# Supplementary Note: Residue Swaps at the Interface of a Three-Helix-Face Minibinder and a GP-PDE Domain

## The surface being covered

The binder covered a patch of the target built from loops and helix ends, rich in aromatic residues and prolines and edged with charged side chains of both signs. The target was a GP-PDE domain-containing protein from Bacillota; such domains typically hydrolyse glycerophosphodiesters. The binder was an 89-residue helical minibinder.

Target sequence: MMDLMDLLKESYGKKIIVGGHRGHKSNIRENTISNFSQLEGKKIPYIEIDVQLTRDSCAVIYHDVDLSLQTELTGMIRDYTLGELKERFDICTLDEAAAWCKEKQIGIALEIKLQPYAMWDDRKPLVKALVEVIQKYDFHRMCYVFGKDYEMLNWIKREDSRINIGLIAPFVPKKPVALMNDMQAIIYLNFVDQLSRELVEQLHKEGFLVGGSVVNTEEALKIAVELGVDLIESDDPERILGLSEEWYAG

Starting binder sequence: SRLEDFRKLLEVARAVLSGEDETNAYLEMFRLMERVSKEVVENPSNEEFERLFQAFFALLNADSSAEFNKQMEKFIEELERVIERMERR

Structure prediction before any mutation:
Amino acid sequence: MMDLMDLLKESYGKKIIVGGHRGHKSNIRENTISNFSQLEGKKIPYIEIDVQLTRDSCAVIYHDVDLSLQTELTGMIRDYTLGELKERFDICTLDEAAAWCKEKQIGIALEIKLQPYAMWDDRKPLVKALVEVIQKYDFHRMCYVFGKDYEMLNWIKREDSRINIGLIAPFVPKKPVALMNDMQAIIYLNFVDQLSRELVEQLHKEGFLVGGSVVNTEEALKIAVELGVDLIESDDPERILGLSEEWYAG
Amino acid sequence: SRLEDFRKLLEVARAVLSGEDETNAYLEMFRLMERVSKEVVENPSNEEFERLFQAFFALLNADSSAEFNKQMEKFIEELERVIERMERR
Repeated sequence: MMDLMDLLKESYGKKIIVGGHRGHKSNIRENTISNFSQLEGKKIPYIEIDVQLTRDSCAVIYHDVDLSLQTELTGMIRDYTLGELKERFDICTLDEAAAWCKEKQIGIALEIKLQPYAMWDDRKPLVKALVEVIQKYDFHRMCYVFGKDYEMLNWIKREDSRINIGLIAPFVPKKPVALMNDMQAIIYLNFVDQLSRELVEQLHKEGFLVGGSVVNTEEALKIAVELGVDLIESDDPERILGLSEEWYAG
Repeated sequence: SRLEDFRKLLEVARAVLSGEDETNAYLEMFRLMERVSKEVVENPSNEEFERLFQAFFALLNADSSAEFNKQMEKFIEELERVIERMERR
């Protein structure tokens, strides 16, 4: 059985790997087991999820800071205990997601979100929770942790150097190889329109992977392929995978 | 010290904007923000630091390098104001 890290290595320079952005966009709530189940049997090798911490320090997967965008609650995940949230809507813990993904042999790209001021002190507890779940399921080769908060990424590497990390940079790095080496990262990620052929070529020359997001159209896919992007995340991963297979198969 | 940490934060923010040694400067911004967040008492006040943090959060949430540079300039301006207030006793 090929784990995610082996799949990325085997596909390097050969084809683009397609992951599910928060699962699969549908009528089923994103970042839930019910949502992820739509991808069973679809040859989607990983999902991307967003992690936050509840008031009682439980790691859950949920994208937005503002609960009112997708629920009837107001405020933030951190304002509630896990129990309170589970009484109100279908929210998935990181532990539940990892257990499901291990059973189904699906990898996880774990995004650590930028923490607003109200949640700034939750950064260390969140890192601890992430590391504990990855260790619990022996998931090191089935996931990577990525984000813009490089201090959190350093804390993760100090807790367990076996955990692979990826970087998002909100600026165009002038020395991208140095950035990757200094952070001990294996994947550089950004929006497709923030990538350039020069950047991708510099990173590939040193054996680093490049990820692009979010790719929901054939036009964005063509751009990602032309740039040499190695992995992409899509809201409609099955459709995008099908399009990519047509191009690589000839 | 408090003021020295804020002055160092200004120095590293300028280094990120200029592109000189950006890797070390960007990481150091997070370390300094963590340290100064624990130093907020009366000077700077919580309200002054929250405004600074909002500017910091906005620059990290930029969707493009052009917006990042614009927001970094705003963060630097806010940081200069905080430092000036701290220097006046």

On the target, W120, Y117, L114 and P116 faced binder helices 2 and 3, while Y150, P170 and F171 met helices 2 and 4. Charge came from K174, R123, D121 and E151. In the starting design, binder E34 paired with R123, R31 with E151, and F53, F56 and F57 covered the L114 to W120 stretch.

Every structure and every verdict below was computed by a model; nothing was measured in an assay. Each mutant was compared with the reference, meaning the best design so far, and replaced it only if it ranked better.

## Helix 2 beside W120 and R123

The first mutant carried E34F. In helix 2, E34 hydrogen-bonded to target W120 and formed a salt bridge with R123. For this binder, E34F was predicted to hinder binding, and the reference stayed unchanged. F34 still lay against W120 and R123, but an uncharged ring cannot form a salt bridge with arginine, which probably contributed. Contacts from binder S18 to K174 and F53 to P116 also disappeared.

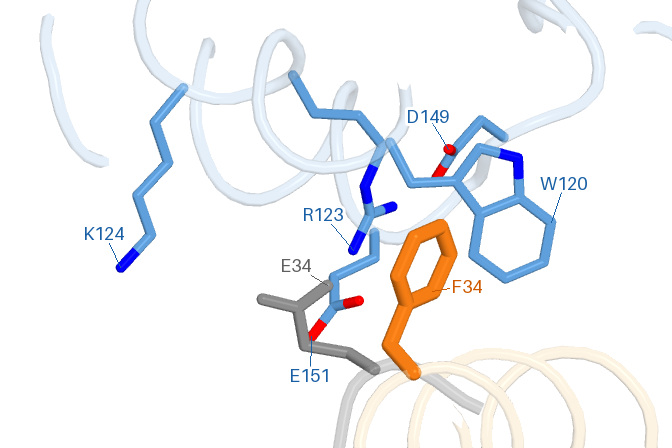
Close-up of E34F, with the old side chain in gray, the new one in orange and target residues including W120 and R123 in blue. Throughout, dashed lines are the polar contacts of just the one model drawn; some don't hold up in repeat predictions, and the text doesn't count them.

The next mutant carried M33K, one position earlier in helix 2, where M33 only grazed target W120. Here M33K was predicted to lower binding by a large margin, so methionine was kept. K33 touched W120 just as lightly. Farther away, S18 lost its backbone hydrogen bond to K174 and E22 lost contacts with P173 and K175, while A62 gained a backbone hydrogen bond to K148. These shifts do not account for so large a drop.

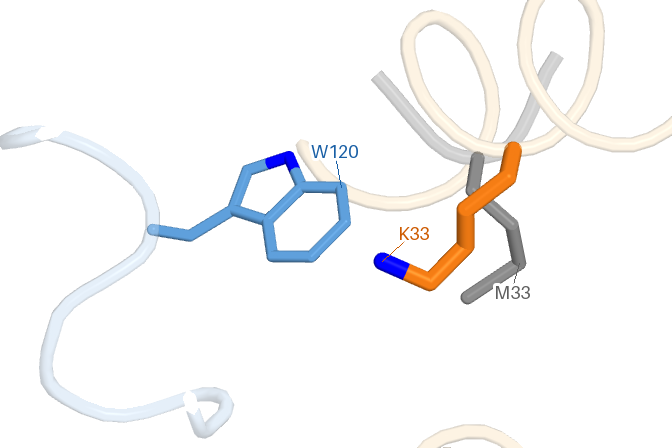
Close-up of M33K beside target W120.

## Helices 2 and 3 along the aromatic patch

R14K/Y26F/F57Y combined three swaps. R14, in helix 1, had no steady target contact. Y26, in helix 2, lay against Y150, P170 and F171 and hydrogen-bonded to the backbone of K148. F57, in helix 3, covered L114, Q115 and P116. It was through R14K/Y26F/F57Y that the binder was modified, and its predicted affinity for the target fell; the reference was retained. F26 kept its three neighbors but, lacking a hydroxyl, could not keep the hydrogen bond. Y57 held the same contacts as F57, and R31 lost its salt bridge with E151. The swaps were not separated, so none can be blamed alone.

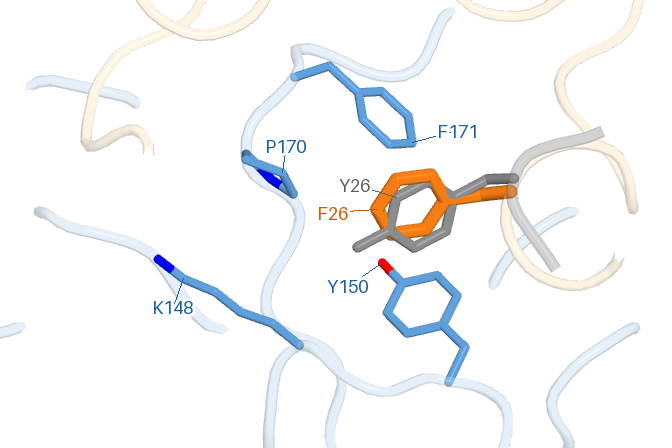
Close-up of Y26F with target residues K148, Y150, P170 and F171.

E50D/F53Y/F57H changed three helix 3 positions. E50 rested on target Y117, F53 on P116, Y117 and W120, and F57 on L114, Q115 and P116. Applied to the reference, E50D/F53Y/F57H was predicted to disfavor binding and was not adopted. Y53 gained a hydrogen bond to the backbone of Y117 but lost P116 and W120, while D50 and H57 kept only faint contacts. The smaller, more polar H57 may have covered this greasy stretch less well, though the trial cannot isolate its effect.

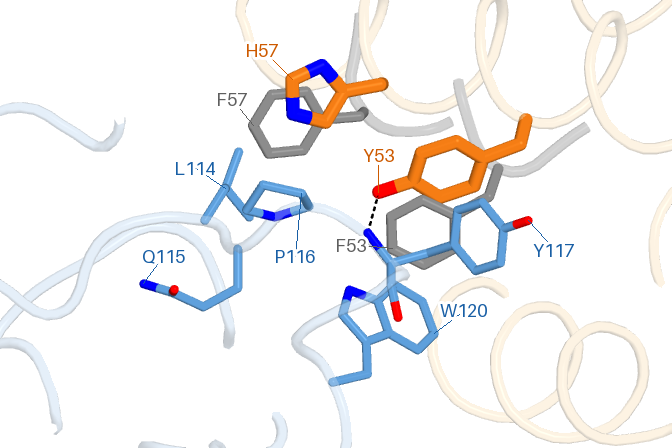
Close-up of F53Y and F57H with target residues L114, Q115, P116, Y117 and W120.

Y26M/V41R/L60F spanned both helices. Y26 had the contacts described above, V41 in helix 2 had no steady one, and L60 in helix 3 touched L114 while its backbone hydrogen-bonded to K148. Per the model, binding after Y26M/V41R/L60F, relative to the reference, moved upward, and all three swaps were carried forward. M26 touched K148, Y150, P170 and F171; R41 formed a salt bridge with D121; and F60 reached P170 as well as L114, keeping its backbone bond. Added opposite charge and nonpolar contact plausibly helped, but the share of each swap is unknown.

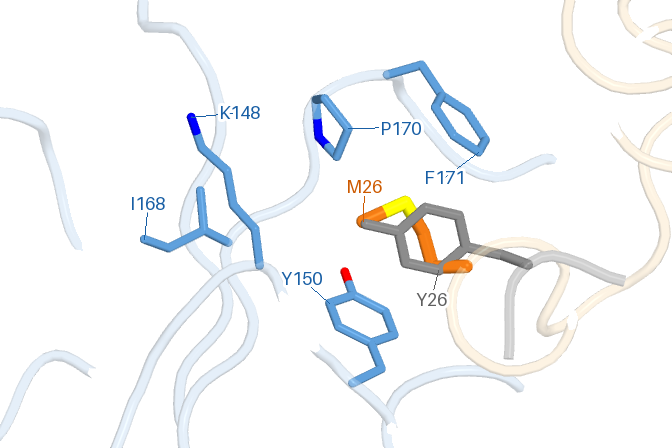
Close-up of Y26M with target residues K148, Y150, I168, P170 and F171.

## The first loop, K148 and the start of helix 4

T23G altered the loop before helix 2, where T23 touched target A178 in the new reference. For this binder, T23G was predicted to be binding-neutral, and threonine stayed. G23 only brushed P173 and L179, but neighboring D21 and E22 gained backbone hydrogen bonds with K174 and K175. Those gains may have offset the lost side chain.

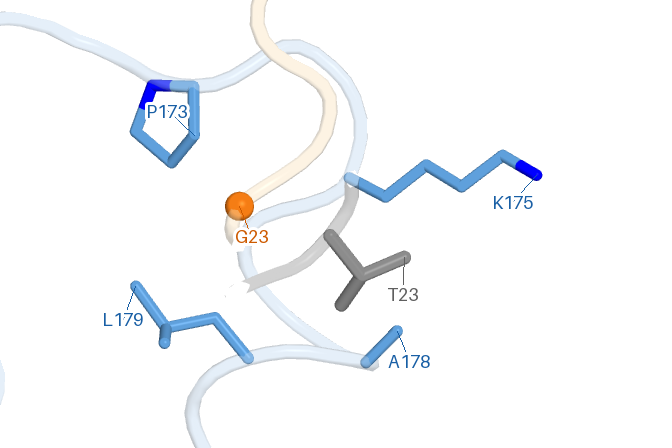
Close-up of T23G with target residues P173, K175, A178 and L179.

F60K changed the helix 3 residue that now met L114 and P170 and hydrogen-bonded to K148 through its backbone. Here F60K was predicted to lower binding severely, and F60 was kept. The model gave no reliable placement for this mutant, so its contacts cannot be read. A likely factor is that lysine brought positive charge to a nonpolar site close to target K148.

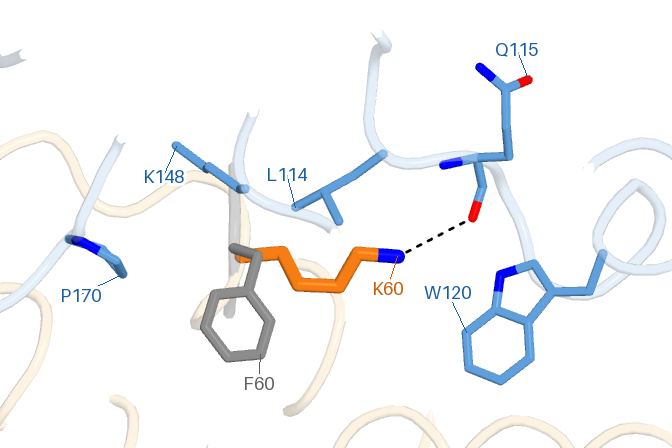
Close-up of F60K with target residues L114, Q115, W120, K148 and P170.

N24M/E50F/S64W/S65D was spread more widely. Loop residue N24 touched L179 and M183 and hydrogen-bonded to D182; E50 grazed Y117; S64 grazed F191; and S65, in helix 4, touched Q194. It was through N24M/E50F/S64W/S65D that the binder was modified, and its predicted affinity for the target fell sharply; none of the four was kept. Again the pose was too uncertain to interpret. Methionine cannot replace asparagine's hydrogen bond, but the trial does not show which swap mattered most.

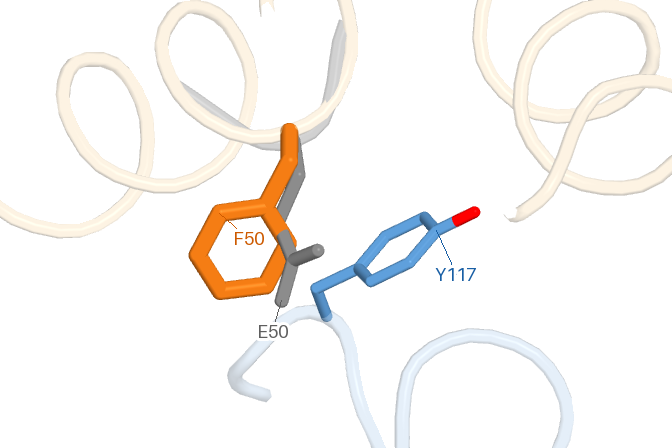
Close-up of E50F near target Y117, with the variant laid onto the earlier design's pose.

## The end of helix 3 and the W120 pocket

N61S changed a residue near the end of helix 3 that lightly touched L114 and K148. Applied to the reference, N61S was predicted to favor binding, and it was carried forward. S61 touched the same residues just as lightly. Elsewhere, L27 gained contact with N154, the backbone of R31 hydrogen-bonded to E151, and R31 no longer sat close to the like-charged R158. These changes may have contributed, though position 61 itself offers no direct explanation.

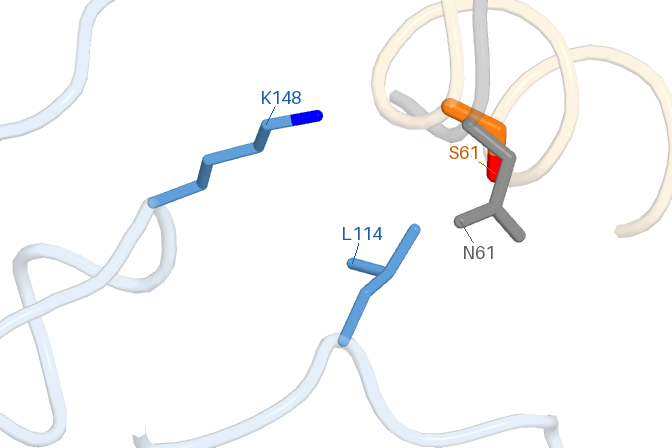
Close-up of N61S with target residues L114 and K148.

E34S/R41M/F53M returned to three sites near W120. E34 contacted W120 and paired with R123, though it also sat near the like-charged D121. R41 paired with D121 and hydrogen-bonded to the backbone of Y117, and F53 covered P116, Y117 and W120. Per the model, binding after E34S/R41M/F53M, relative to the reference, moved downward, so all three original residues stayed. S34 kept only W120, while M41 and M53 each touched Y117. Both salt bridges vanished because neither serine nor methionine carries a charge, a probable but unisolated cause.

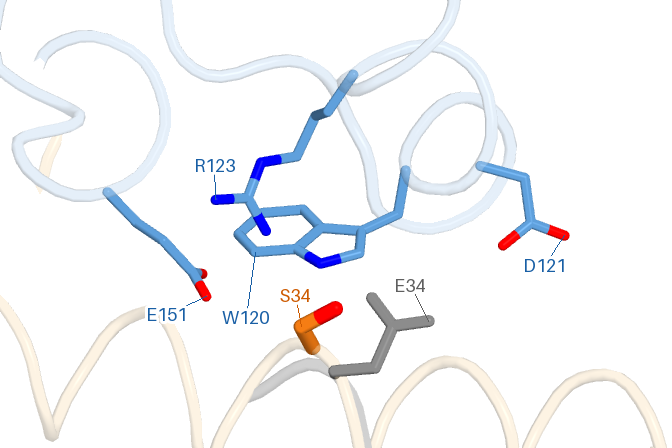
Close-up of E34S with target residues W120, D121, R123 and E151.

F56H tested a helix 3 ring resting on W120. For this binder, F56H was predicted to hinder binding, and phenylalanine remained. H56 still contacted W120, but V40 lost Y117 and F53 lost P116. Histidine's greater polarity may have suited this nonpolar site poorly.

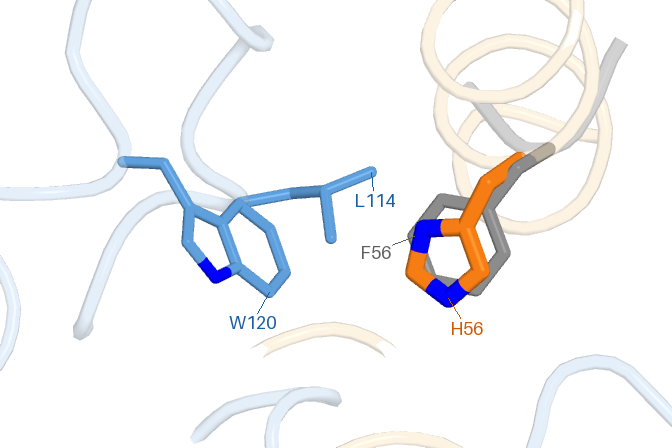
Close-up of F56H with target residues L114 and W120.

## The K174 loop and the middle of helix 2

E20D/F30V/S37I/F57Y joined four swaps. E20, in the first loop, had no steady contact. In helix 2, F30 lay against L114, W120, K148 and D149, and S37 against Y117 and W120. F57 covered L114, Q115 and P116. Here E20D/F30V/S37I/F57Y was predicted to raise binding, and all four swaps entered the reference. D20 formed a salt bridge with K174, and D21 took up contacts with F171, P173 and K174 as E22 gave up similar ones. V30 made only faint contacts, while I37 and Y57 kept their predecessors' neighbors. The new charge pair is one plausible contributor, but credit cannot be divided.

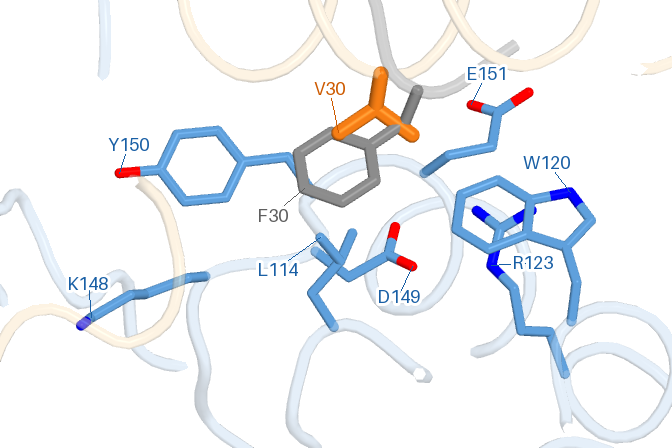
Close-up of F30V with target residues including L114, W120, K148 and D149.

D21E/L27I/R41K/F49Y mostly exchanged similar residues. D21 touched F171, P173 and K174 and hydrogen-bonded to K174's backbone; L27 met Y150 and E151; R41 paired with D121; and F49, in helix 3, rested on Y117. It was through D21E/L27I/R41K/F49Y that the binder was modified, and its predicted affinity for the target fell, leaving the reference in place. E21 lost P173, I27 added N154, and K41 kept its salt bridge. Y49 lost its steady contact, and D20 lost its pairing with K174. Less charge pairing may have mattered, but the responsible swap is unknown.

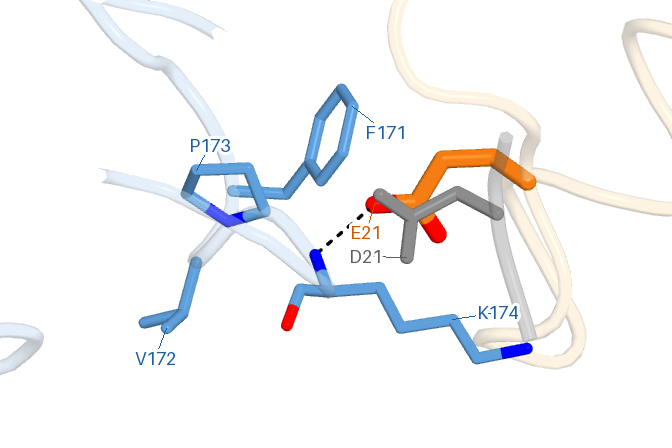
Close-up of D21E with target residues F171, V172, P173 and K174.

## Position 30, helix 4 and position 56

V30W/S64R/S65F/F68W enlarged four side chains. V30 grazed L114, R123, D149 and E151; S64 grazed F191; S65 hydrogen-bonded to D193 and touched Q194; and F68, in helix 4, covered P170 and F171. Applied to the reference, V30W/S64R/S65F/F68W was predicted to disfavor binding strongly, and none was adopted. Yet several contacts grew: W30 met L114, D149 and Y150, R64 paired with D193, and F65 reached P170, F171 and V172. D20 lost its salt bridge with K174. Bulk may have strained the fit, but the contacts alone do not explain the size of the loss.

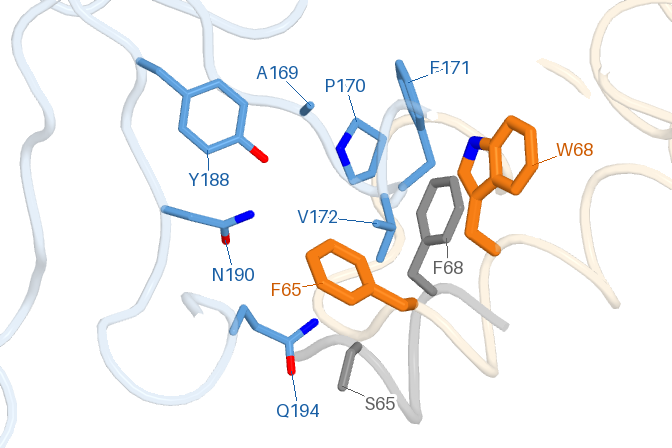
Close-up of S65F and F68W with target residues including P170, F171, V172 and Q194.

V30S then tested position 30 alone, where valine made those same faint contacts. Per the model, binding after V30S, relative to the reference, moved downward, so valine was kept. S30 grazed W120, R123, D149 and E151, and V40 gained Y117. The contacts barely differ; serine's polarity may have been a poorer match, but that is tentative.

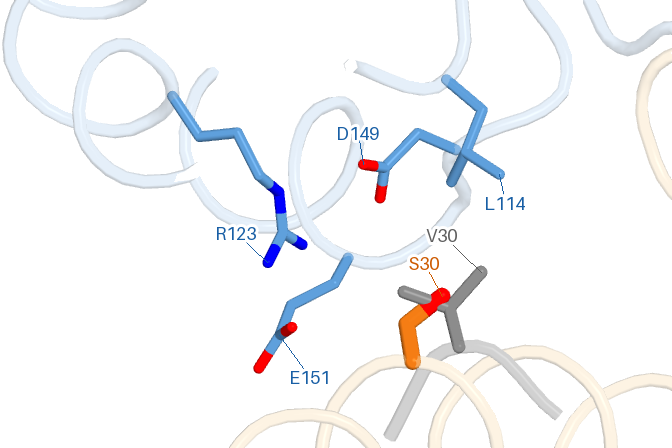
Close-up of V30S with target residues L114, R123, D149 and E151.

F56W revisited the helix 3 ring, which now rested on L114. For this binder, F56W was predicted to hinder binding greatly, and F56 stayed. W56 had no steady target contact, and V16 and D21 lost contacts with F171. Tryptophan's larger side chain was possibly too big for the site.

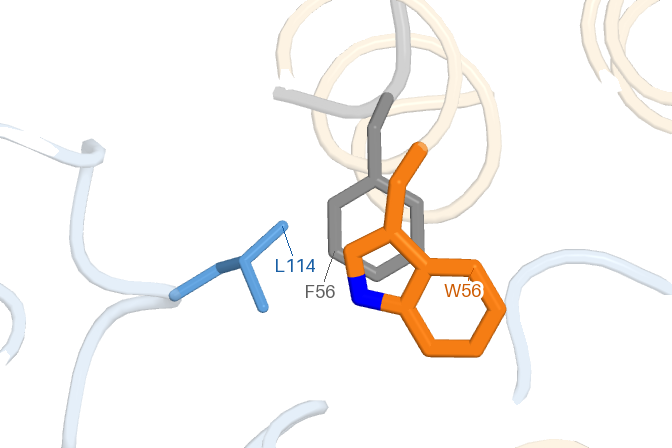
Close-up of F56W with target residue L114.

## The best design

The best design was the reference formed by E20D/F30V/S37I/F57Y on top of Y26M/V41R/L60F and N61S. It was predicted to bind far better than the starting design, with a confidently modelled interface.

Final binder sequence: SRLEDFRKLLEVARAVLSGDDETNAMLEMVRLMERVIKEVRENPSNEEFERLFQAFYALFSADSSAEFNKQMEKFIEELERVIERMERR

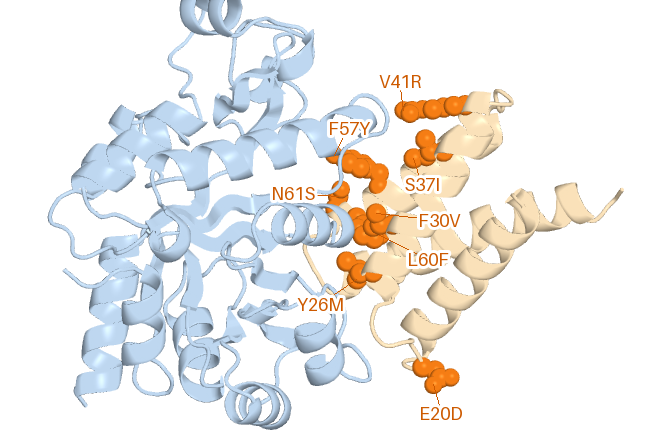
The whole final complex, with the target in pale blue, the binder in pale orange and side chains that differ from the start as orange spheres.

## What this target wants from a binder

The predictions favor a nonpolar core on helix 3, facing target L114, P116, Y117 and W120. Position 56 gave the clearest signal: phenylalanine outranked both histidine and tryptophan in single swaps. Position 60 wanted a nonpolar side chain; lysine alone was severely unfavorable, while phenylalanine arrived in a favorable group. F53 was never bettered, though its replacements were tested only in groups. Position 57 accepted tyrosine in one favorable group and one unfavorable group, so its own effect remains open.

On helix 2, the predictions favor an acid at position 34, facing R123. Phenylalanine alone was worse there, and serine was part of a losing group. Methionine at 33 should not become lysine, although the contacts do not say why. Valine at 30 outranked serine directly; its advantage over phenylalanine rests on a group. Arginine at 41 offers a partner for D121, and methionine at 26 suits the Y150, P170 and F171 patch, but both also came with other swaps.

In the first loop, acids at 20 and 21 could engage K174, while position 23 tolerated glycine. Serine at 61 was favored on its own. The predictions advise against placing lysine in nonpolar contacts, giving up the charge at 34, or enlarging several side chains at once around helix 4, where the individual effects remain unresolved.